# Designing a Helical Minibinder for a SocA-like Panacea Domain

The target was an antitoxin SocA-like Panacea domain-containing protein, and the site poses a mixed chemical problem. Its helices offer a greasy patch around F124 and I127, bordered by the acids E120 and E123 and the base R114. Its loops add W50, V52, P130 and W131, with R53 close by. A binder must cover the oily surface while giving the charged rim suitable partners. Everything below, structures and outcomes alike, was computed by structure prediction; nothing was measured.

Target sequence: MKQKERLKWFCNEILRRKLSLDDFDDKLIIQKAVYIAQKLGMDFNYNFGWHVRGVYSSALTVDIYEINDQDLEYSPSPKEREIAEKLLTIRNVFGHISRTFELISTVMYAREDRGMKDSEITEFVKIVKPWFSEKEIERAIQESYKLN

The binder was a 93-residue minibinder whose helices 2, 3 and 4, plus a C-terminal loop, faced the target.

Starting binder sequence: MSLEEQKEAVEYLEKVLERKEKDPDVTLEQLQALDKSITPLAVDVIKNTKDKELKNQLIALKKRLMKLANEFAEKNKGSIDDQDLLMLFFPPN

The two are predicted to dock like this:
Amino acid sequence: MKQKERLKWFCNEILRRKLSLDDFDDKLIIQKAVYIAQKLGMDFNYNFGWHVRGVYSSALTVDIYEINDQDLEYSPSPKEREIAEKLLTIRNVFGHISRTFELISTVMYAREDRGMKDSEITEFVKIVKPWFSEKEIERAIQESYKLN
Amino acid sequence: MSLEEQKEAVEYLEKVLERKEKDPDVTLEQLQALDKSITPLAVDVIKNTKDKELKNQLIALKKRLMKLANEFAEKNKGSIDDQDLLMLFFPPN
Repeated sequence: MKQKERLKWFCNEILRRKLSLDDFDDKLIIQKAVYIAQKLGMDFNYNFGWHVRGVYSSALTVDIYEINDQDLEYSPSPKEREIAEKLLTIRNVFGHISRTFELISTVMYAREDRGMKDSEITEFVKIVKPWFSEKEIERAIQESYKLN
Repeated sequence: MSLEEQKEAVEYLEKVLERKEKDPDVTLEQLQALDKSITPLAVDVIKNTKDKELKNQLIALKKRLMKLANEFAEKNKGSIDDQDLLMLFFPPN
């Protein structure tokens, strides 16, 4: 299994630079991006739970700390490249990579893990992440459909 | 849950949160437990919602919890397991 090599490649691809362990945004971005990638079919086998800031996997954090200083090689498949390119296309929709992936991952969580339809997703996100506007949430719902 | 049960649950969470806002020894586990109580209640209210005020109260509860979580993260930076703490510590935009 080349999961750690793939994770290292994916982190570099999404951030377009080396992940900084001192940068909380980098870690937030990668948590949400890996969640989204798994839902799109790039299965890293992380189990995500719902926490104060949304979807999170402690096992992913452990792996990020382990691999960050390693020089790992990975050759992604065409599908893996396609998934990464989809995330790169949307990563700045809301002006910040972390804000964008936080909102989109929350929308996908509501739809995929809670079985919510679009109107319910809007109300859910207004409650659990009240720093997002209704217009942002509605746009994130539309952007999430483009990822398929 | 009935509307009355939802109102009682919201009132209970407001009392617990108020107590935790005054508690110098609040723990990460306690903050996570509050959030894990808010989320399924929010789902229940949304699926059975007849009352805009409950939605607004839950929004306010979440805002207060996030403020408390950010304060906790700032206070405990460097003394608690970074793997879990780091995901609590971001201010809203």

In the starting model, binder I46 on helix 2 sat against target E120, E123, F124 and I127. Binder K47 and K55 formed salt bridges with E120 and E123, while F89 and F90 in the loop met F24 and R53. Each step below tried swaps on the working design, meaning the best version so far.

## Step 1: D35->M + V43->H + F89->M + F90->Y

Variant D35->M + V43->H + F89->M + F90->Y was predicted to be affinity-preserving, so the starting binder remained the working design. On helix 2, M35 kept D35's contact with target V52, while H43 gave up F124, held M116 and added R114. In the loop, M89 lost F24, but Y90 kept R53 and reached E102 and W131. The new contacts at 90 may have offset the loss at 89, though the whole pose shifted, which blurs any accounting.

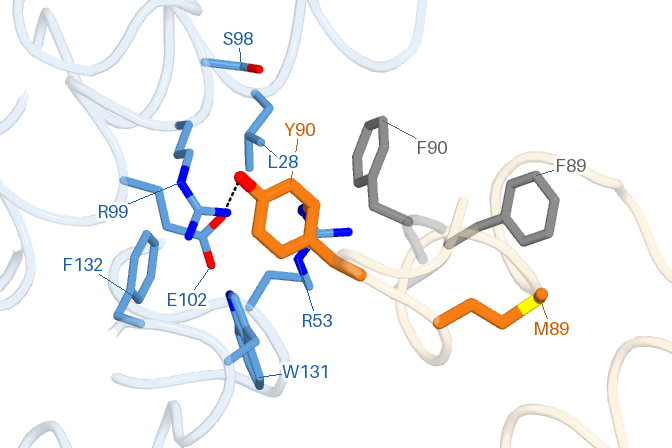
Close-up of F89->M and F90->Y, with the old side chains in gray, the new ones in orange, and target residues L28, R53, S98, R99, E102, W131 and F132 in blue. Dashes in these pictures mark polar contacts in a single prediction; the text goes by what most predictions agree on, which may be fewer bonds.

## Step 2: I46->H + L58->I + I59->W + F89->L

What was predicted to happen to binding with I46->H + L58->I + I59->W + F89->L was that it went down, by a large margin. The working design stayed. Before the swaps, I46 lay against E120, E123, F124 and I127 of the target, I59 on helix 3 met K126 and I127, L58 only grazed I127, and F89 covered F24. The variant was not placed reliably, so its new contacts cannot be read. Histidine is more polar than isoleucine and may suit the oily patch poorly, but the four swaps were never separated.

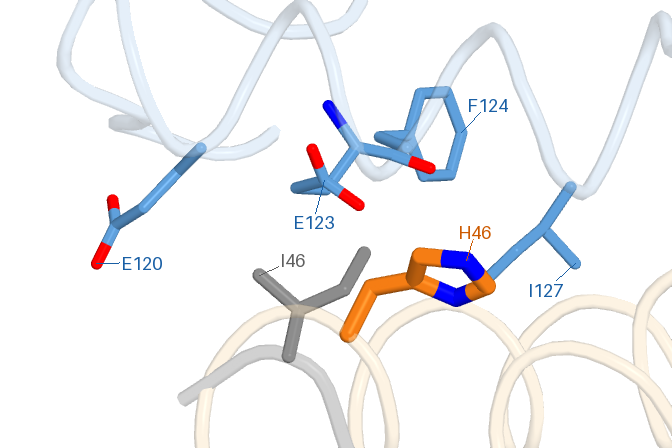
Close-up of I46->H, the variant laid onto the earlier design's pose, with target residues E120, E123, F124 and I127.

## Step 3: L58->Y + K63->R + L86->Y

After L58->Y + K63->R + L86->Y, the binder was modelled to show a large loss in affinity relative to the working design, which was kept. L58 had sat at the edge of I127, K63 on helix 3 had rested against P130, and L86 on helix 4 had covered target F24 and K27. Again the model gave no dependable placement. Tyrosine is bulkier and more polar than leucine, so one or both tyrosines may have fitted badly; the data cannot say which.

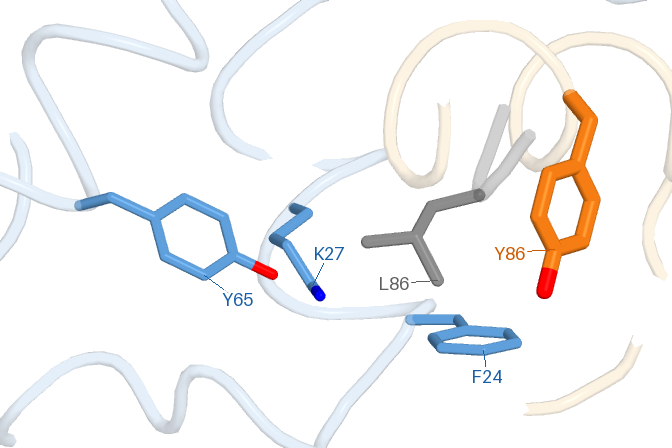
Close-up of L86->Y, the variant laid onto the earlier design's pose, with target residues F24, K27 and Y65.

## Step 4: I46->V + Q83->H + M87->Q

With I46->V + Q83->H + M87->Q engineered in, the target was expected to find the binder an unchanged partner. The working design was not replaced. V46 lost I127 but held E120, E123 and F124. On helix 4, H83 still touched target T61 and Q87 still touched Y56. Elsewhere, binder A42 gained F124, and K47 gained a hydrogen bond to the backbone of R114. Valine is smaller than isoleucine but equally nonpolar, which probably helped preserve the contact.

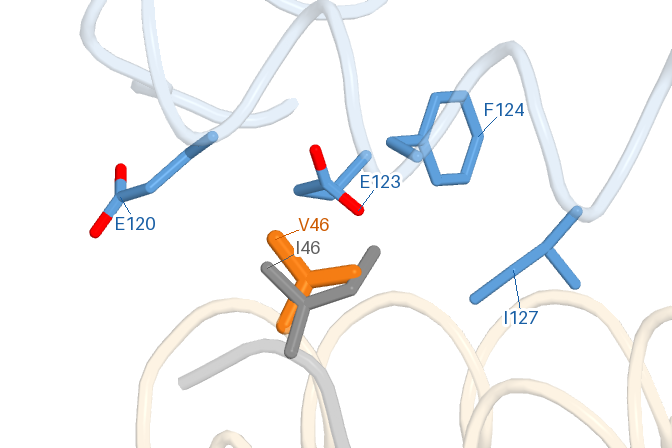
Close-up of I46->V, with target residues E120, E123, F124 and I127.

## Step 5: D35->E + F89->Y + F90->R

Variant D35->E + F89->Y + F90->R was predicted to be affinity-enhancing, a plain gain, and it became the working design. E35 kept V52 and added both contact and a hydrogen bond with target W50. Y89 stayed on F24 and gained a backbone hydrogen bond to R53. R90 kept R53 and added W131, despite sitting near the like charges of R53 and R99. Binder Q32 also picked up H51 and the backbone of V52. The extra polar contacts may have outweighed the charge crowding, but no single swap can claim the gain.

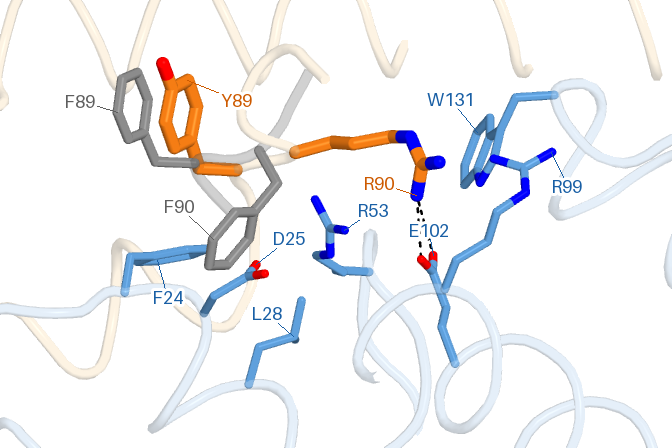
Close-up of F89->Y and F90->R, with target residues F24, D25, L28, R53, R99, E102 and W131.

## Step 6: K36->S + Q83->H + R90->E + P91->S

What was predicted to happen to binding with K36->S + Q83->H + R90->E + P91->S was that it stayed put, and so did the working design. S36 lost K36's faint contact with target W50. H83 kept T61, added S58 and made a backbone hydrogen bond to Y56. E90 removed the like-charge crowding and held R53 but gave up W131, while S91 exchanged F24 for a hydrogen bond to E102. Gains and losses may simply have balanced.

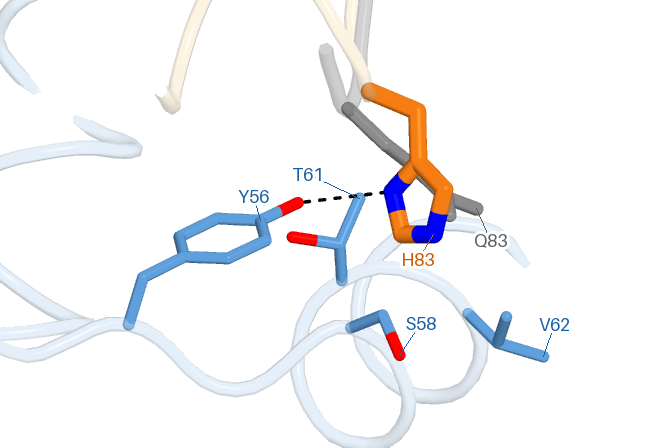
Close-up of Q83->H, with target residues Y56, S58, T61 and V62.

## Step 7: Q32->L + I46->F + M66->F + P91->K

After Q32->L + I46->F + M66->F + P91->K, the binder was modelled to show a large loss in affinity, and the working design was retained. Q32 had bonded to the backbone of target V52 and touched H51; I46 had covered the oily patch; M66 on helix 3 had met V52 and W131; P91 had met F24. With no trustworthy placement, the replacements' contacts are unknown. Phenylalanine is larger than isoleucine and may not have fitted at 46, though any of the other swaps could have contributed.

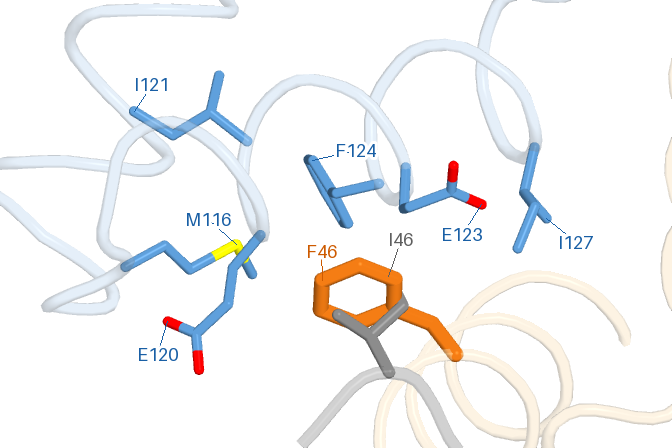
Close-up of I46->F, with target residues M116, E120, I121, E123, F124 and I127.

## Step 8: T39->V + I46->V + Q83->F + R90->Y

With T39->V + I46->V + Q83->F + R90->Y engineered in, the target was expected to find the binder an unchanged partner, and the working design held. V39 lost T39's hydrogen bond to target W50 but still covered W50 and F124. V46 again lost only I127. F83 kept T61 and added Y65, and Y90 kept R53 and W131 without arginine's like charge. Binder K47 traded its E120 salt bridge for a hydrogen bond to R114's backbone. Most nonpolar contact survived, which may explain the parity.

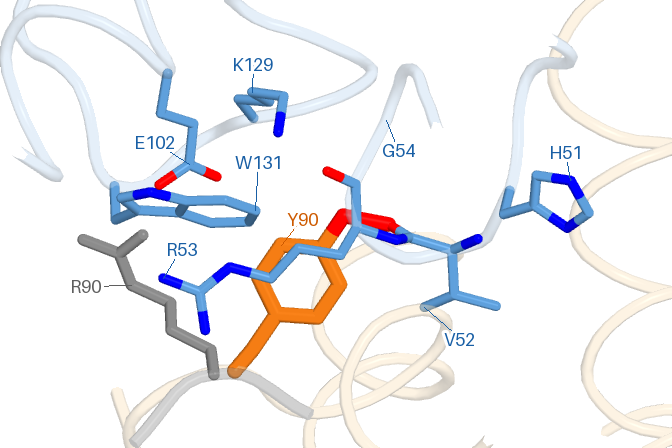
Close-up of R90->Y, with target residues H51, V52, R53, G54, E102, K129 and W131.

## Step 9: T39->A + N70->D + M87->Q

Variant T39->A + N70->D + M87->Q was predicted to be affinity-preserving, leaving the working design in place. A39 kept W50 but lost F124 and the hydrogen bond. D70, on helix 3, gained a salt bridge with target R53, where N70 had made no lasting contact. Q87 kept Y56 and bonded to H51, but the backbone pairing of residue 87 with R53 was lost. So were binder D82's salt bridge with K27 and Y89's backbone bond to R53. The new opposite-charge pair may have been cancelled by those losses.

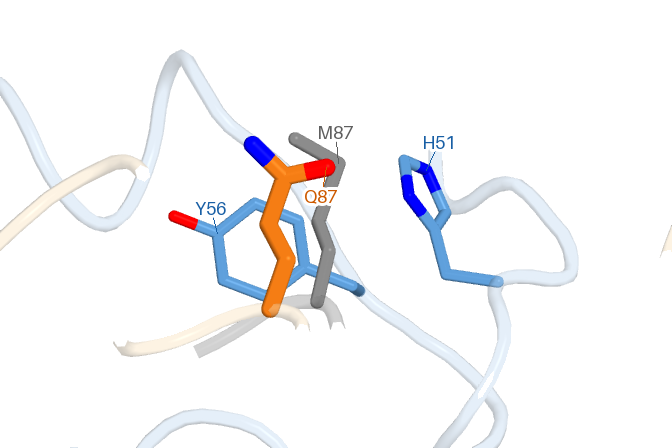
Close-up of M87->Q, with target residues H51 and Y56.

## Step 10: E35->M + T39->Y + I46->M + L88->Y

What was predicted to happen to binding with E35->M + T39->Y + I46->M + L88->Y was that it went down, again by a large margin. The working design stood. E35 and T39 had both hydrogen-bonded to target W50, I46 had covered F124 and I127, and L88 on helix 4 had touched V52. The variant had no reliable placement. Tyrosine is far bulkier than threonine and may have crowded position 39, but the four swaps came as a group.

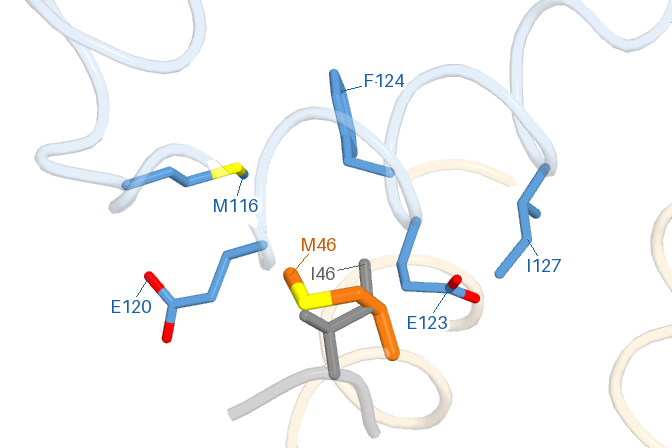
Close-up of I46->M, with target residues M116, E120, E123, F124 and I127.

## Step 11: K55->A + K62->D + A69->L + Q83->E

After K55->A + K62->D + A69->L + Q83->E, the binder was modelled to show a large loss in affinity, so the working design was kept. A55 lost the salt bridge with target E123 and nearly all contact with I127. D62 kept I127 and V128 but lost P130 and the hydrogen bond to V52's backbone. L69 gained V52, and E83 exchanged T61 for hydrogen bonds to Y56 and S58. Losing the positive charge opposite E123 is a likely contributor, not a proven cause.

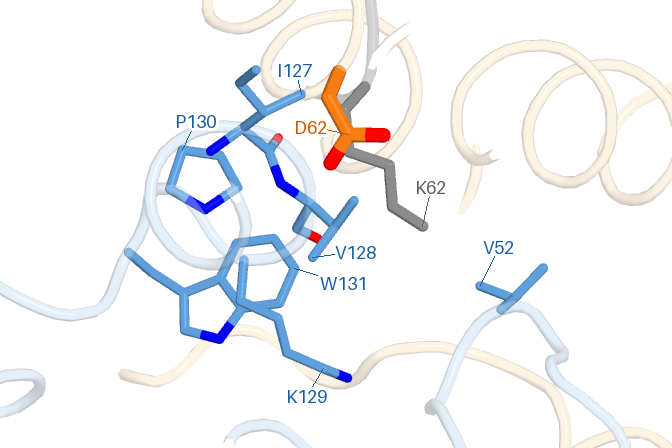
Close-up of K62->D, with target residues V52, I127, V128, K129, P130 and W131.

## Step 12: E35->A + T39->A + P40->D + K62->M

With E35->A + T39->A + P40->D + K62->M engineered in, the target was expected to find the binder a plainly tighter partner, and this became the working design. A35 kept V52 but lost W50. A39 held W50 and F124 without the hydrogen bond. M62 kept I127, V128 and P130 but no longer bonded to V52's backbone. D40 on helix 2 formed a new salt bridge with target R114, where P40 had made only slight contact. That opposite-charge pair may have helped outweigh the lost hydrogen bonds, though nothing isolates it.

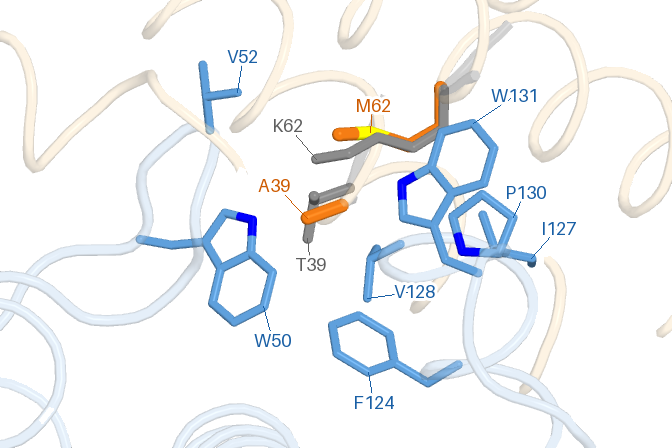
Close-up of T39->A and K62->M, with target residues W50, V52, F124, I127, V128, P130 and W131.

## Step 13: K36->E + A39->R + L58->H + R90->H

Variant K36->E + A39->R + L58->H + R90->H was predicted to be strongly affinity-lowering, and the working design remained. R39 kept W50 and F124 and gained a hydrogen bond to target Y109, but it put a positive charge near R114. H58 still touched I127, H90 still touched W131, and E36 was as marginal as K36. Binder I46 and K55 both lost I127. Repulsion between R39 and R114 is one plausible reason, though the other swaps may share in it.

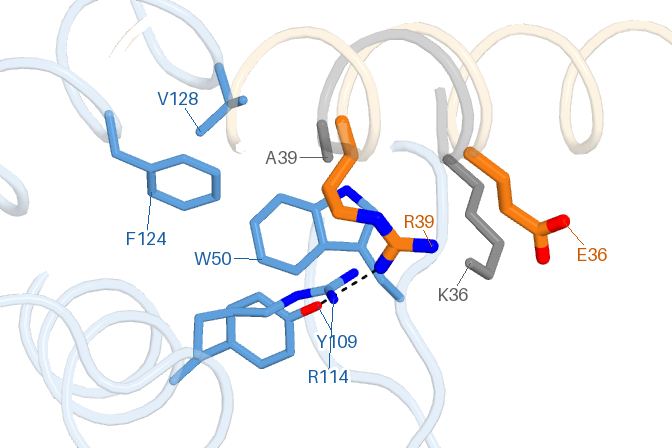
Close-up of K36->E and A39->R, with target residues W50, Y109, R114, F124 and V128.

## Step 14: A39->V + D40->E + A42->S + K63->H

What was predicted to happen to binding with A39->V + D40->E + A42->S + K63->H was that it stayed put; the working design did not change. V39 kept W50 and F124, E40 kept the salt bridge with target R114, S42 kept I127, and H63 kept P130. Binder L58 and M62 lost I127, while M66 and N70 gained R53. Glutamate carries the same charge as aspartate, consistent with the preserved salt bridge.

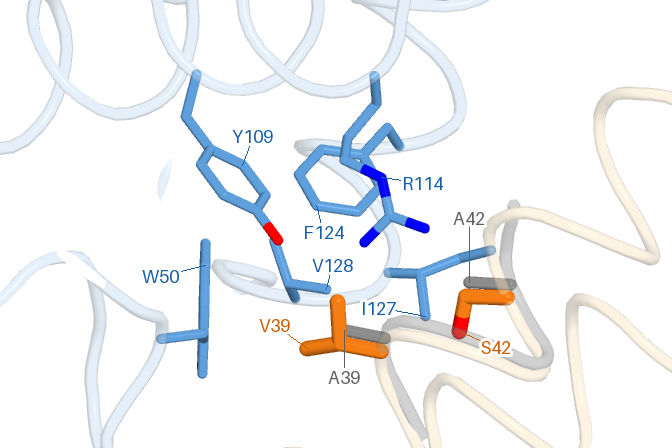
Close-up of A39->V and A42->S, with target residues W50, Y109, R114, F124, I127 and V128.

## Step 15: K55->R + L58->P + Q83->N + Y89->R

After K55->R + L58->P + Q83->N + Y89->R, the binder was modelled to show a plain loss in affinity relative to the working design, which was kept. R55 held the salt bridge with target E123 but lost I127. P58 still met I127. N83 exchanged a backbone hydrogen bond to Y56 for contact and a hydrogen bond with Y65, and R89 kept its F24 and R53 contacts. These modest changes do not fully explain the result. Proline often disturbs helices, so P58 is a suspect.

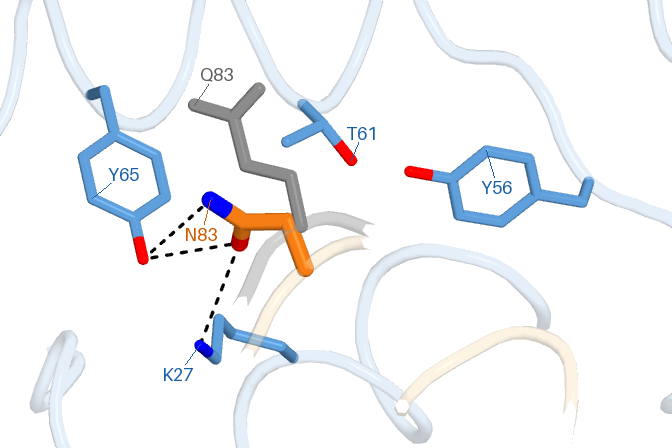
Close-up of Q83->N, with target residues K27, Y56, T61 and Y65.

## Step 16: A39->L + K47->N + L58->F + L86->F

With A39->L + K47->N + L58->F + L86->F engineered in, the target was expected to find the binder a much looser partner, and the working design stayed. L39 kept W50 but swapped F124 for V128. N47 lost K47's hydrogen bonds to the backbones of target R114 and G115. F58 held I127, and F86 kept its contacts while adding L28 and Q31. Binder V43 lost M116 and F124. Asparagine is shorter than lysine and may not have reached; the larger side chains did not make up the difference.

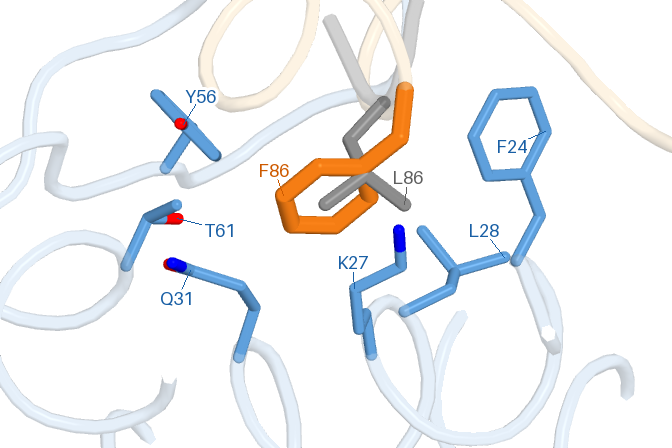
Close-up of L86->F, with target residues F24, K27, L28, Q31, Y56 and T61.

## Step 17: L31->I + Q32->N + M66->S + N70->D

Variant L31->I + Q32->N + M66->S + N70->D was predicted to be affinity-enhancing, a plain gain, and it became the working design. I31 settled against target V52, which L31 had only brushed. N32 kept H51 and bonded to V52's backbone. S66 gave up V52, kept W131 and gained a hydrogen bond to R53, while D70 formed a salt bridge with that same arginine. Binder L86 lost F24 and L88 lost V52. Better polar partners for R53 may account for part of the gain, but the swaps were not separated.

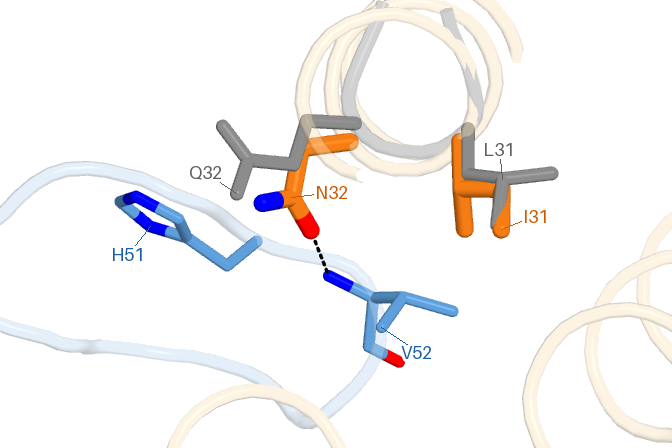
Close-up of L31->I and Q32->N, with target residues H51 and V52.

## Step 18: N32->Q + G78->E + Y89->M + P92->K

What was predicted to happen to binding with N32->Q + G78->E + Y89->M + P92->K was that it stayed put, and the working design was unchanged. Q32 kept N32's contacts and added V52's side. E78, in a loop, touched nothing lasting, just like G78. M89 kept F24 but lost L28, D25 and the hydrogen bond to D25. K92 made a backbone hydrogen bond to D25, which may have compensated.

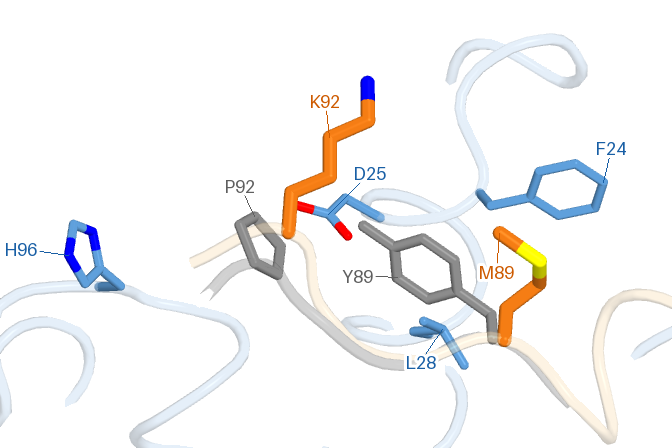
Close-up of Y89->M and P92->K, with target residues F24, D25, L28 and H96.

## The Final Design

The best design overall was the one from step 17, with a large predicted gain over the start and a confidently modelled interface.

Final binder sequence: MSLEEQKEAVEYLEKVLERKEKDPDVTLEQINALAKSIADLAVDVIKNTKDKELKNQLIALMKRLSKLADEFAEKNKGSIDDQDLLMLYRPPN

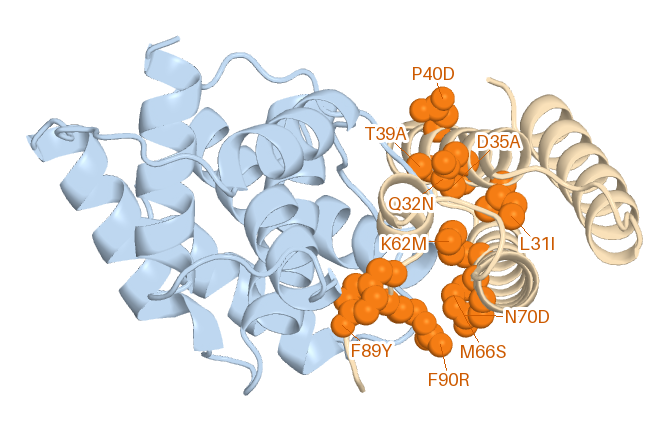
The whole final complex, with the target in pale blue, the binder in pale orange, and the side chains that differ from the start shown as orange spheres.

## What This Target Wants from a Binder

The predictions favor a nonpolar core facing target F124 and I127. Position 46 is central: isoleucine served throughout and valine was tolerated twice, whereas histidine, phenylalanine and methionine each appeared in groups with large losses. Leucine at 58 looks worth keeping, since every group that replaced it lost affinity. Position 39 seems to want something small: threonine, alanine and valine were tolerated, while tyrosine, arginine and leucine came with large losses. All of these are associations, because the swaps came in groups.

Around that core, charges should be matched. An acid at 40 suits target R114, and aspartate at 70 can pair with R53, though its group in step 9 brought no net gain. Lysine at 55 suits E123, since arginine kept the salt bridge but came with a loss. Lysine at 47 is best left alone, on the evidence of one grouped trial. At 62, methionine came with a gain and aspartate with a large loss.

At the edges, asparagine or glutamine at 32 can reach the backbone of V52, and serine at 66 can serve R53. Position 90 accepted tyrosine, arginine and glutamate, so it seems more forgiving. What to avoid is a positive charge beside R114, aromatic bulk at 46 or 86, and proline at 58, with the last resting on a single mixed trial.